Designing a minibinder for a nuclear transport factor 2 family protein

The starting design is a 69-residue minibinder that lays its first helix across the sheet of its target, a nuclear transport factor 2 family protein. A short binder strand pairs with a target strand, and the loop after it runs beside a target loop.

Target sequence: MTVVHPAQPAEARATGTESAESSESTVRRYYDLVDSGDVAGLVSLFTPDATYHRPGYRPMVGHEAMTSFYSGERVIKEGRHTLDTVVEHGARIAVHGEFNGVLRDESTVSLRFADFFQVAGDGRFSRRDTFFFAPLV

Starting design: QELYLAVNFYGMSDEEVDDLLEFMEESFKKSGIFKNDEAVDEFIEELRSLYDSGGEDSDKYPVKLNKYI

In silico complex, binder last:
């Protein structure tokens, strides 16, 4: 009677348990992965056809485009996102926060940002739209 | 110092922009960045006007924030 088998995670989650990661928690984990440079990890949080819109780039569609951006097209050497406000309304999440970082040319950057995420039925992001609050340079 | 919001509506449909601006309004009112709710309403109308005048073909449209903050 004492044989306890580890439950298969997928089977245990099929019933919608309270242990499912919330959308806010997933968003916070996303920024942690970005800040730590874990490109494969952060891209895995997006659906295969997800889109990313931000100033300075045409829309990035799919994991290949996002991987290319995060691996080499970003000018950021290192940095940290601080999330000031997280607003959730249904499958939509808004994040207002601050970014402090060092660019690849060793200059520093400090700016505020607003991100808008759409969450798909499987809990992954189907969309990220980014806006920056910045002095005109 | 002049402060700007950098925006990019390129490739968004009318419905996508409508949905985004509606959620922006809600979230900016909760953020404390803007001086009051009326300022948020006016800012969102400026963004809508920018999109309506062909902003979907621009990936860089800085919107001046100074009068709203």
């Amino acid at each position: 009677m004492t044989v306890v088998h580890p439950a298969q995670p997928a089977e245990a989650r099929a019933t919608g348990t309270e242990s499912a990661e919330s959308s806010e928690s997933t968003v916070r984990r996303y920024y942690d992965l970005v800040d730590s440079g874990d490109v494969a990890g952060l891209v895995s949080l997006f659906t295969p056809d997800a889109t990313y819109h931000r100033p300075g780039y045409r829309p990035m569609v799919g994991h290949e485009a996002m991987t290319s951006f995060y691996s080499g097209e970003r000018v950021i050497k290192e940095g940290r996102h601080t999330l000031d406000t997280v607003v959730e309304h249904g499958a939509r999440i808004a994040v207002h926060g601050e970014f402090n970082g060092v660019l690849r040319d060793e200059s520093t950057v400090s700016l505020r940002f607003a991100d808008f995420f759409q969450v798909a039925g499987d809990g992954r992001f189907s969309r990220r739209d980014t806006f920056f609050f910045a002095p005109l340079v | 110092q002049e402060l700007y919001l950098a925006v990019n509506f390129y490739g968004m449909s009318d419905e996508e922009v409508d949905d985004l601006l509606e959620f922006m309004e809600e979230s900016f009112k909760k953020s404390g960045i803007f001086k009051n709710d009326e300022a948020v309403d006016e800012f969102i109308e400026e963004l809508r006007s920018l999109y309506d005048s062909g902003g979907e073909d621009s990936d860089k449209y800085p919107v001046k924030l100074n009068k709203y903050i």

Binder Leu20, Phe23, Met24 and Phe28 cover a hydrophobic patch around target Phe116 and Phe131, while binder Tyr4 and Ala6 form backbone hydrogen bonds with target Ala134 and Phe132. All structures and binding changes here are computed predictions, unconfirmed by measurement. Each candidate carries one mutation in the incumbent, the best binder design so far.

1. Problem: Binder Asp59, in a loop, only grazes target Pro55 and Gly56. If serine in place of Asp59 were adopted, would it be worth keeping for predicted binding? Solution: Not especially; predicted binding barely changes, and the incumbent stays. The serine finds no lasting target contact, and the aspartate probably has little to give up in this design.

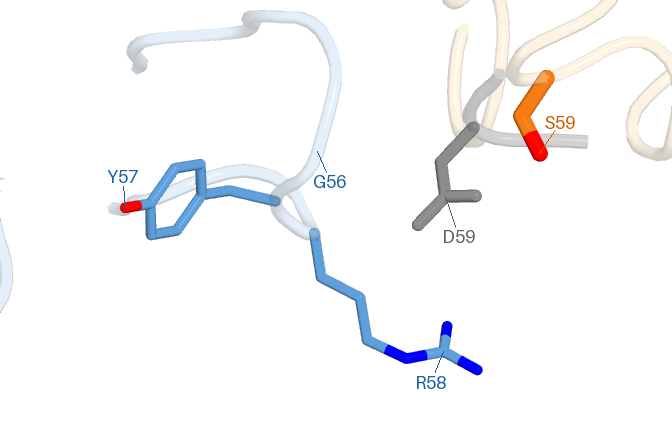
Serine in place of Asp59, with the old side chain gray, the new one orange, and target Gly56, Tyr57 and Arg58 blue. Only one of the repeated predictions is pictured each time, with dashes for its possible hydrogen bonds; the description keeps to bonds found in a majority of the models.

2. Problem: Binder Met12, in the loop before the first helix, rests against target His53. With lysine in place of Met12, is modelled binding tightened or loosened? Solution: Tightened, by the look of the model, and this candidate becomes the incumbent. The lysine still touches target His53 and adds a salt bridge to target Asp129, which likely outweighs repulsion from nearby target Arg127. The backbone of binder Tyr10 also gains a hydrogen bond to target His53.

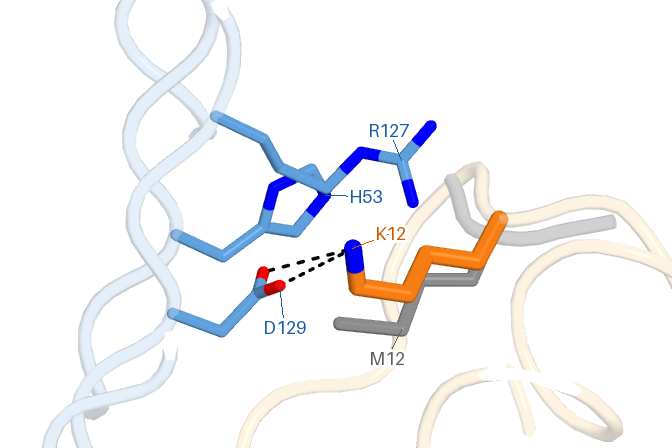
Lysine in place of Met12, with target His53, Arg127 and Asp129.

3. Problem: Binder Asn8, in the same loop, touches target His53, Arg54 and Pro55 and hydrogen-bonds to the target backbone at Arg54 and Tyr57. Does serine in place of Asn8 sacrifice predicted binding strength? Solution: Yes, predicted strength is sacrificed, so the asparagine stays. Serine merely brushes target Pro55 and seems too short to make either hydrogen bond.

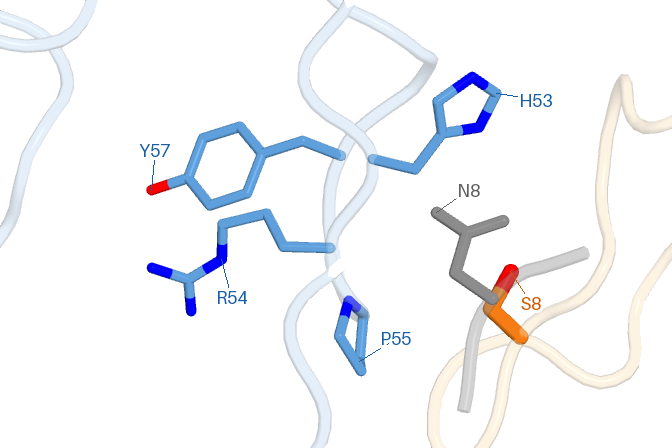
Serine in place of Asn8, with target His53, Arg54, Pro55 and Tyr57.

4. Problem: The amide of binder Asn8 bridges the target backbone at Arg54 and Tyr57. Should glutamate in place of Asn8 be considered a predicted gain-of-binding mutation? Solution: No, it is predicted to lose a great deal of binding and is dropped. Glutamate touches target Pro55 and bonds to the backbone of target Gly56 instead, while binder Val7 and Phe9 leave target Phe131. Unlike an amide, a carboxylate cannot donate hydrogen bonds, which may explain the rearrangement.

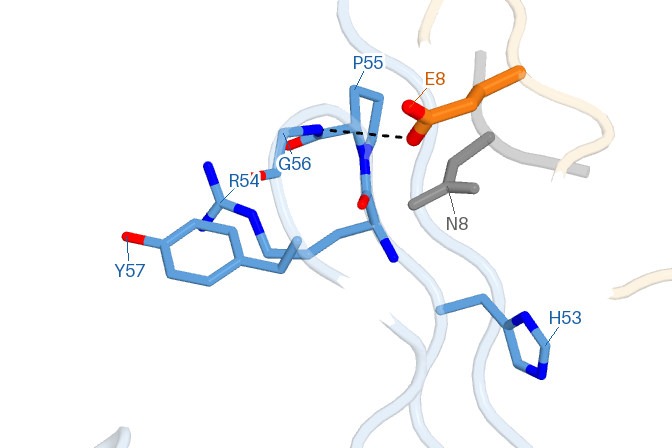
Glutamate in place of Asn8, with the target stretch from His53 to Tyr57.

5. Problem: Binder Ala6, in the strand, touches target Pro55 and pairs with target Phe132 through its backbone. In the computational model, does leucine in place of Ala6 tighten or loosen the complex? Solution: Neither; the modelled complex is about as tight, and the incumbent stays. Leucine keeps both interactions and adds packing against target Phe132 and Ala134, apparently to little benefit.

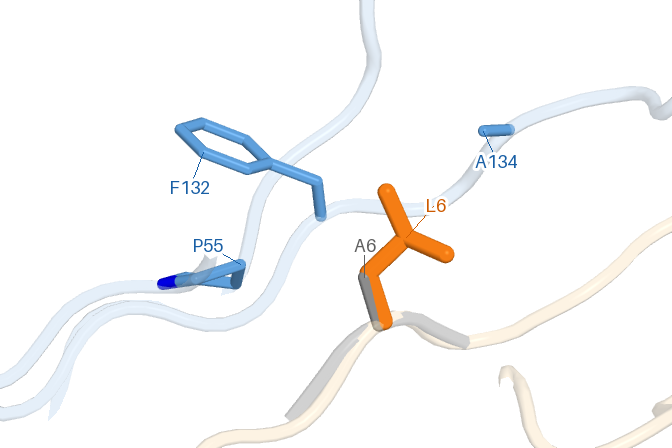
Leucine in place of Ala6, with target Pro55, Phe132 and Ala134.

6. Problem: Binder Asn8 lies against target His53, Arg54 and Pro55 while bonding to the target backbone. Would you expect tyrosine in place of Asn8 to loosen the binder's hold? Solution: Yes, the predicted hold loosens, and the asparagine stays. Tyrosine preserves the packing and the bond to target Tyr57 but loses the bond to target Arg54. Serine and glutamate lose that bond too, suggesting that it matters.

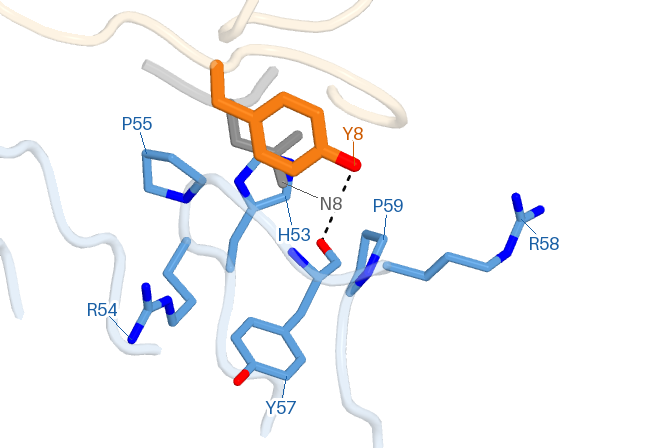
Tyrosine in place of Asn8, with target His53, Arg54, Pro55 and Tyr57.

7. Problem: Binder Met24, in the first helix, sits against target Phe116 and Phe131. If phenylalanine in place of Met24 were adopted, would it be worth keeping for predicted binding? Solution: No, predicted binding declines sharply. The candidate cannot be placed reliably on the target, so its contacts are unknown. A rigid ring may not fit where flexible methionine does.

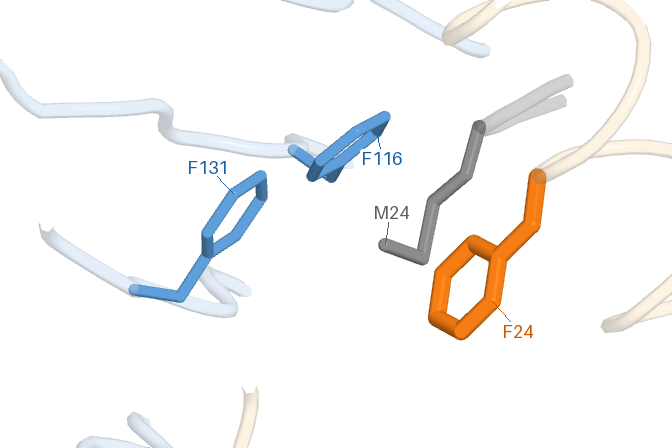
Phenylalanine in place of Met24, with target Phe116 and Phe131.

8. Problem: Binder Phe23, in the same helix, spreads over target Val87, His89, Arg92, Ile93, Ala94 and Phe116. With alanine in place of Phe23, is modelled binding tightened or loosened? Solution: Loosened, according to the prediction, so the ring stays. Alanine reaches only target Phe116, and its methyl group probably leaves too much of this patch uncovered.

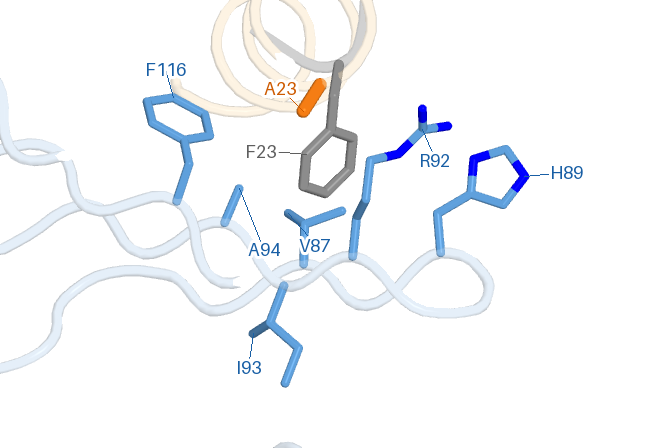
Alanine in place of Phe23, with target Val87, His89, Arg92, Ile93, Ala94 and Phe116.

9. Problem: Binder Val7, just past the strand, leans on target Phe131. Does glutamate in place of Val7 sacrifice predicted binding strength? Solution: Yes, predicted strength falls, and the incumbent stays. The binder shifts, with the glutamate lying against target Tyr57 and Arg58, and binder Tyr4 loses its backbone bond to target Ala134. A charge is probably unwelcome beside the ring that valine covers.

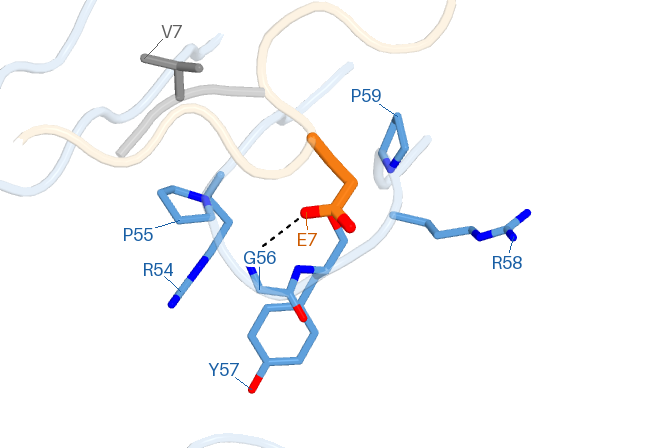
Glutamate in place of Val7, with the old binder overlaid on the new pose beside the target stretch from Arg54 to Pro59.

10. Problem: Binder Met24 meets the rings of target Phe116 and Phe131. Should tryptophan in place of Met24 be considered a predicted gain-of-binding mutation? Solution: No, it brings a large predicted loss and is dropped. Tryptophan touches both rings, but the binder moves and its strand loses contacts with target Phe133, Ala134 and Leu136. Together with the phenylalanine result, this suggests too little room for an aromatic side chain.

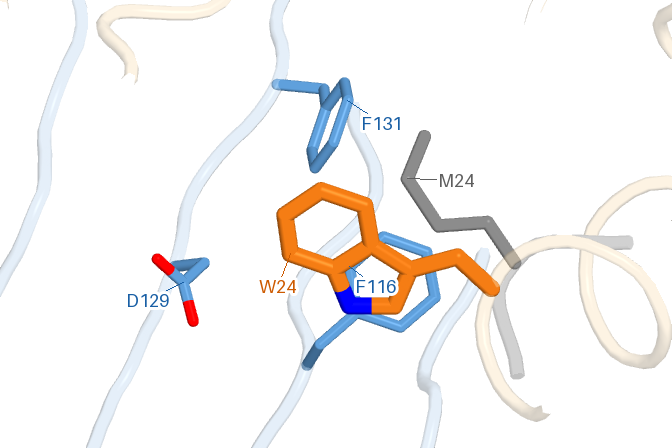
Tryptophan in place of Met24, with target Phe116, Asp129 and Phe131.

11. Problem: Binder Ser27, in the first helix, touches target Val87. In the computational model, does valine in place of Ser27 tighten or loosen the complex? Solution: Neither; modelled binding is essentially unchanged, and the serine stays. Valine additionally reaches target Ala94 and Phe116, but binder Phe28 loses target Phe116 and binder Glu26 no longer packs against target His89. The gains and losses may cancel.

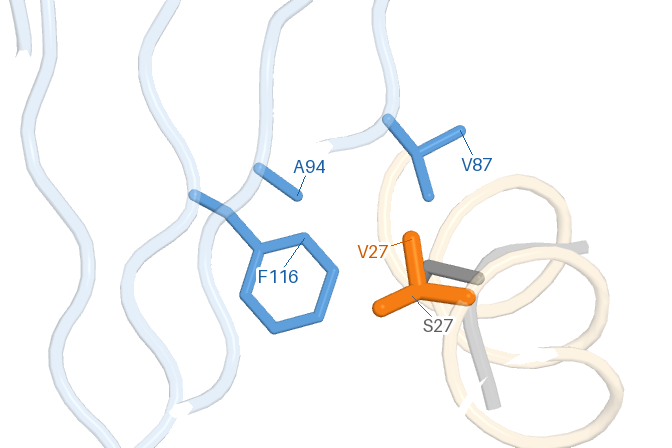
Valine in place of Ser27, with target Val87, Ala94 and Phe116.

12. Problem: Binder Ala6 touches target Pro55 and shares a backbone bond with target Phe132. Would you expect asparagine in place of Ala6 to loosen the binder's hold? Solution: No, it tightens the predicted hold, and this candidate becomes the incumbent. Asparagine makes the same contacts as alanine, so these do not explain the gain. Elsewhere, binder Asp59 settles against target Gly56 and Tyr57 and forms a backbone bond with the glycine, which may contribute.

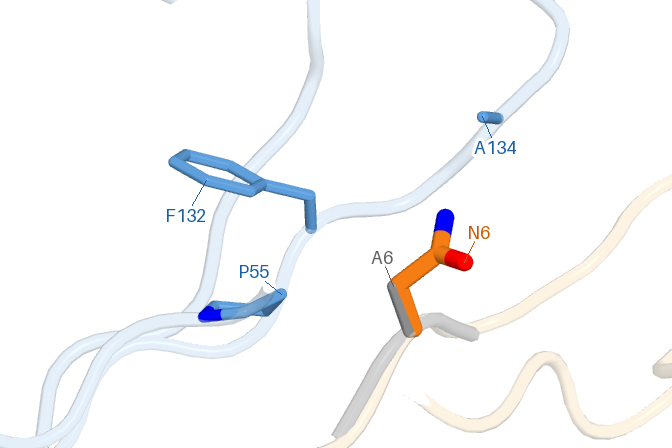
Asparagine in place of Ala6, with target Pro55, Phe132 and Ala134.

13. Problem: Binder Asn6 now holds the contacts with target Pro55 and Phe132. If aspartate in place of Asn6 were adopted, would it be worth keeping for predicted binding? Solution: No, predicted binding declines with it. The local contacts persist, but binder Asp59 leaves target Gly56 and binder Ile33 leaves target Arg112. Since alanine, leucine and asparagine are all accommodated, the negative charge is the likeliest cause.

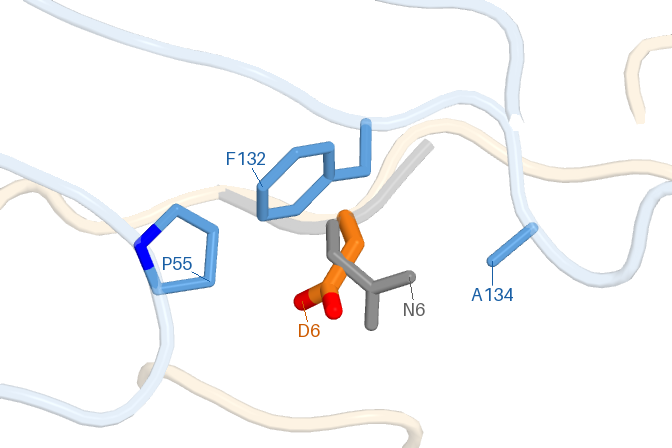
Aspartate in place of Asn6, with target Pro55, Phe132 and Ala134.

14. Problem: Binder Phe23 covers the target patch that includes Val87, Arg92, Ala94 and Phe116. With lysine in place of Phe23, is modelled binding tightened or loosened? Solution: Greatly loosened, by the look of the model, and the incumbent stays. No dependable pose emerges. Whereas alanine only removes packing, lysine would also bring a positive charge to a largely nonpolar patch beside target Arg92, plausibly explaining the larger loss.

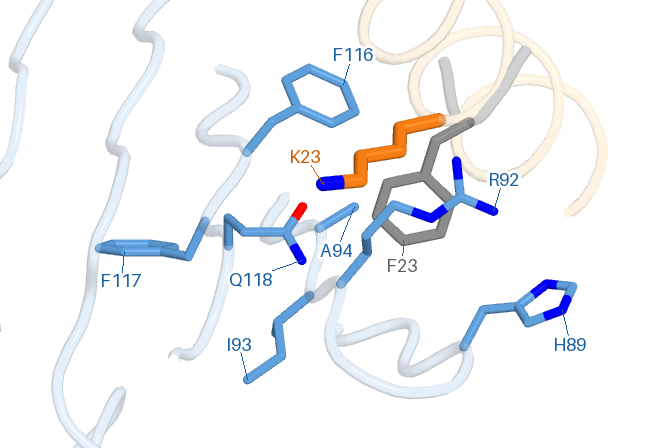
Lysine in place of Phe23, overlaid on the earlier pose, with target His89, Arg92, Ala94 and Phe116.

15. Problem: Binder Phe28, in the first helix, nestles against target His96, Ala114, Phe116 and Phe133. Does lysine in place of Phe28 sacrifice predicted binding strength? Solution: Yes, much of the predicted strength is sacrificed, so the ring stays. The candidate's placement is too uncertain to assign contacts. Burying a charge in this mostly hydrophobic site is probably costly.

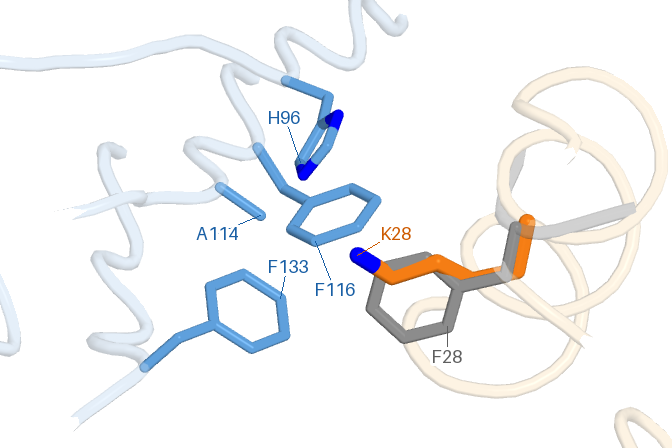
Lysine in place of Phe28, with target His96, Ala114, Phe116 and Phe133.

16. Problem: In the incumbent, binder Asp59 lies against target Gly56 and Tyr57, shares a backbone bond with the glycine and forms a salt bridge with target Arg58. Should histidine in place of Asp59 be considered a predicted gain-of-binding mutation? Solution: No, it is predicted to lose binding and is dropped. Histidine keeps no stable target contact. Neither does serine in the first candidate, but the aspartate is more engaged in this incumbent, so replacing it may cost more.

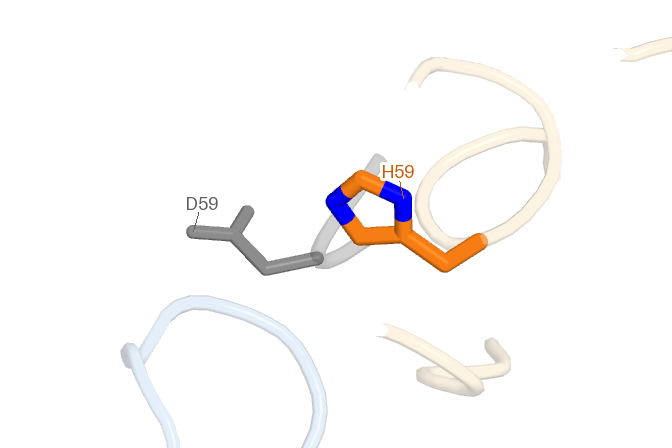
Histidine in place of Asp59, with the old binder overlaid on the new pose and no target residue near enough to draw.

17. Problem: Binder Leu5, in the strand, rests on target Phe131 and Phe133. In the computational model, does phenylalanine in place of Leu5 tighten or loosen the complex? Solution: It tightens the modelled complex, and this candidate becomes the incumbent. The new ring meets the same two partners, and binder Asn6 gains a side-chain hydrogen bond to the backbone of target Phe132. Aromatic packing and that bond may outweigh binder Asp59's loss of contact with target Gly56.

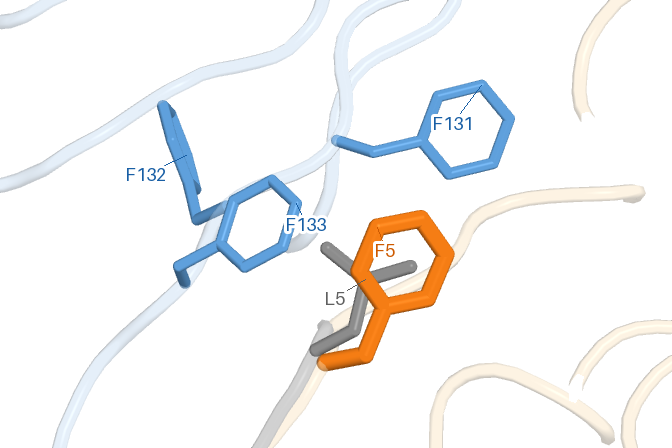
Phenylalanine in place of Leu5, with target Phe131, Phe132 and Phe133.

18. Problem: Binder Lys12 touches target His53 and forms a salt bridge with target Asp129. Would you expect tyrosine in place of Lys12 to loosen the binder's hold? Solution: Yes, the predicted hold loosens greatly, and the lysine stays. Tyrosine touches both residues and hydrogen-bonds to the aspartate, but offers no opposite charge. Its bulk may also disturb the loop, since binder Asn6, Asn8 and Phe9 all lose contacts.

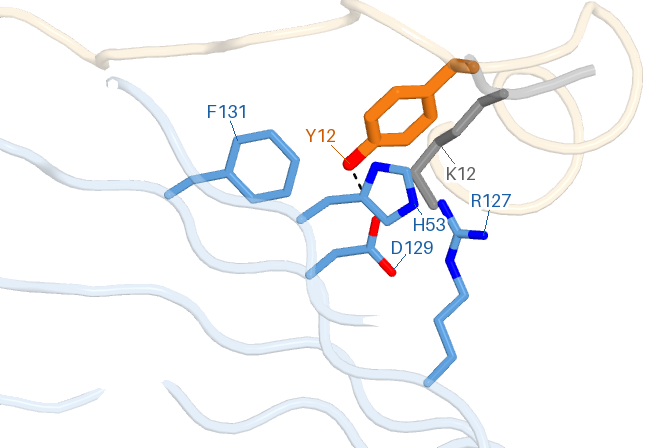
Tyrosine in place of Lys12, with target His53, Arg127, Asp129 and Phe131.

19. Problem: With Phe5 and Asn6 now in the binder, its Asn8 still bonds to the target backbone at Arg54 and Tyr57. If serine in place of Asn8 were adopted here, would it be worth keeping for predicted binding? Solution: No, predicted binding declines steeply. Serine only skims target Phe131, binder Phe9 loses that ring, and binder Asn6 loses its side-chain bond to target Phe132. The drop exceeds that of the same mutation earlier, perhaps because more contacts now depend on binder Asn8.

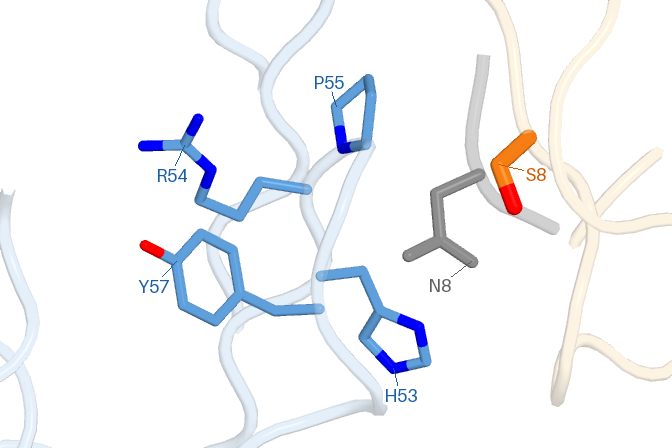
Serine in place of Asn8, with target His53, Arg54, Pro55 and Tyr57.

The best design overall is candidate 17, which is predicted to bind far better than the start. It carries phenylalanine in place of Leu5, asparagine in place of Ala6 and lysine in place of Met12.

Final design: QELYFNVNFYGKSDEEVDDLLEFMEESFKKSGIFKNDEAVDEFIEELRSLYDSGGEDSDKYPVKLNKYI

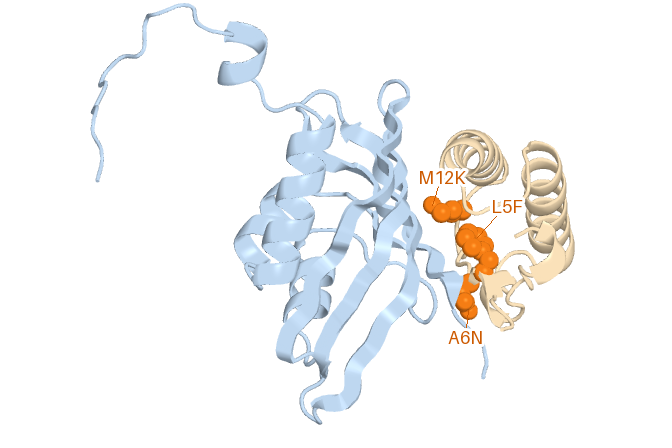
The whole final complex, with the target pale blue, the binder pale orange and the side chains that differ from the start as orange spheres.

The predictions favor a binder that covers the target's sheet with well-fitted hydrophobic side chains. On the binder's helix, that means aromatic rings at positions 23 and 28 and a flexible methionine at 24. Along its paired strand and just beyond, they favor phenylalanine at 5 against target Phe131 and Phe133, a neutral amide at 6 and a nonpolar residue at 7. The binder's loop does best with specific polar partners: asparagine at 8 for the target backbone at Arg54 and Tyr57, and lysine at 12 for target Asp129.

The predictions disfavor negative charge at binder positions 6, 7 and 8, lysine at 23 or 28, aromatic bulk at 8, 12 or 24, and shortened side chains at 8 or 23. Extra nonpolar contact alone, as with leucine at 6 or valine at 27, brings no clear predicted gain.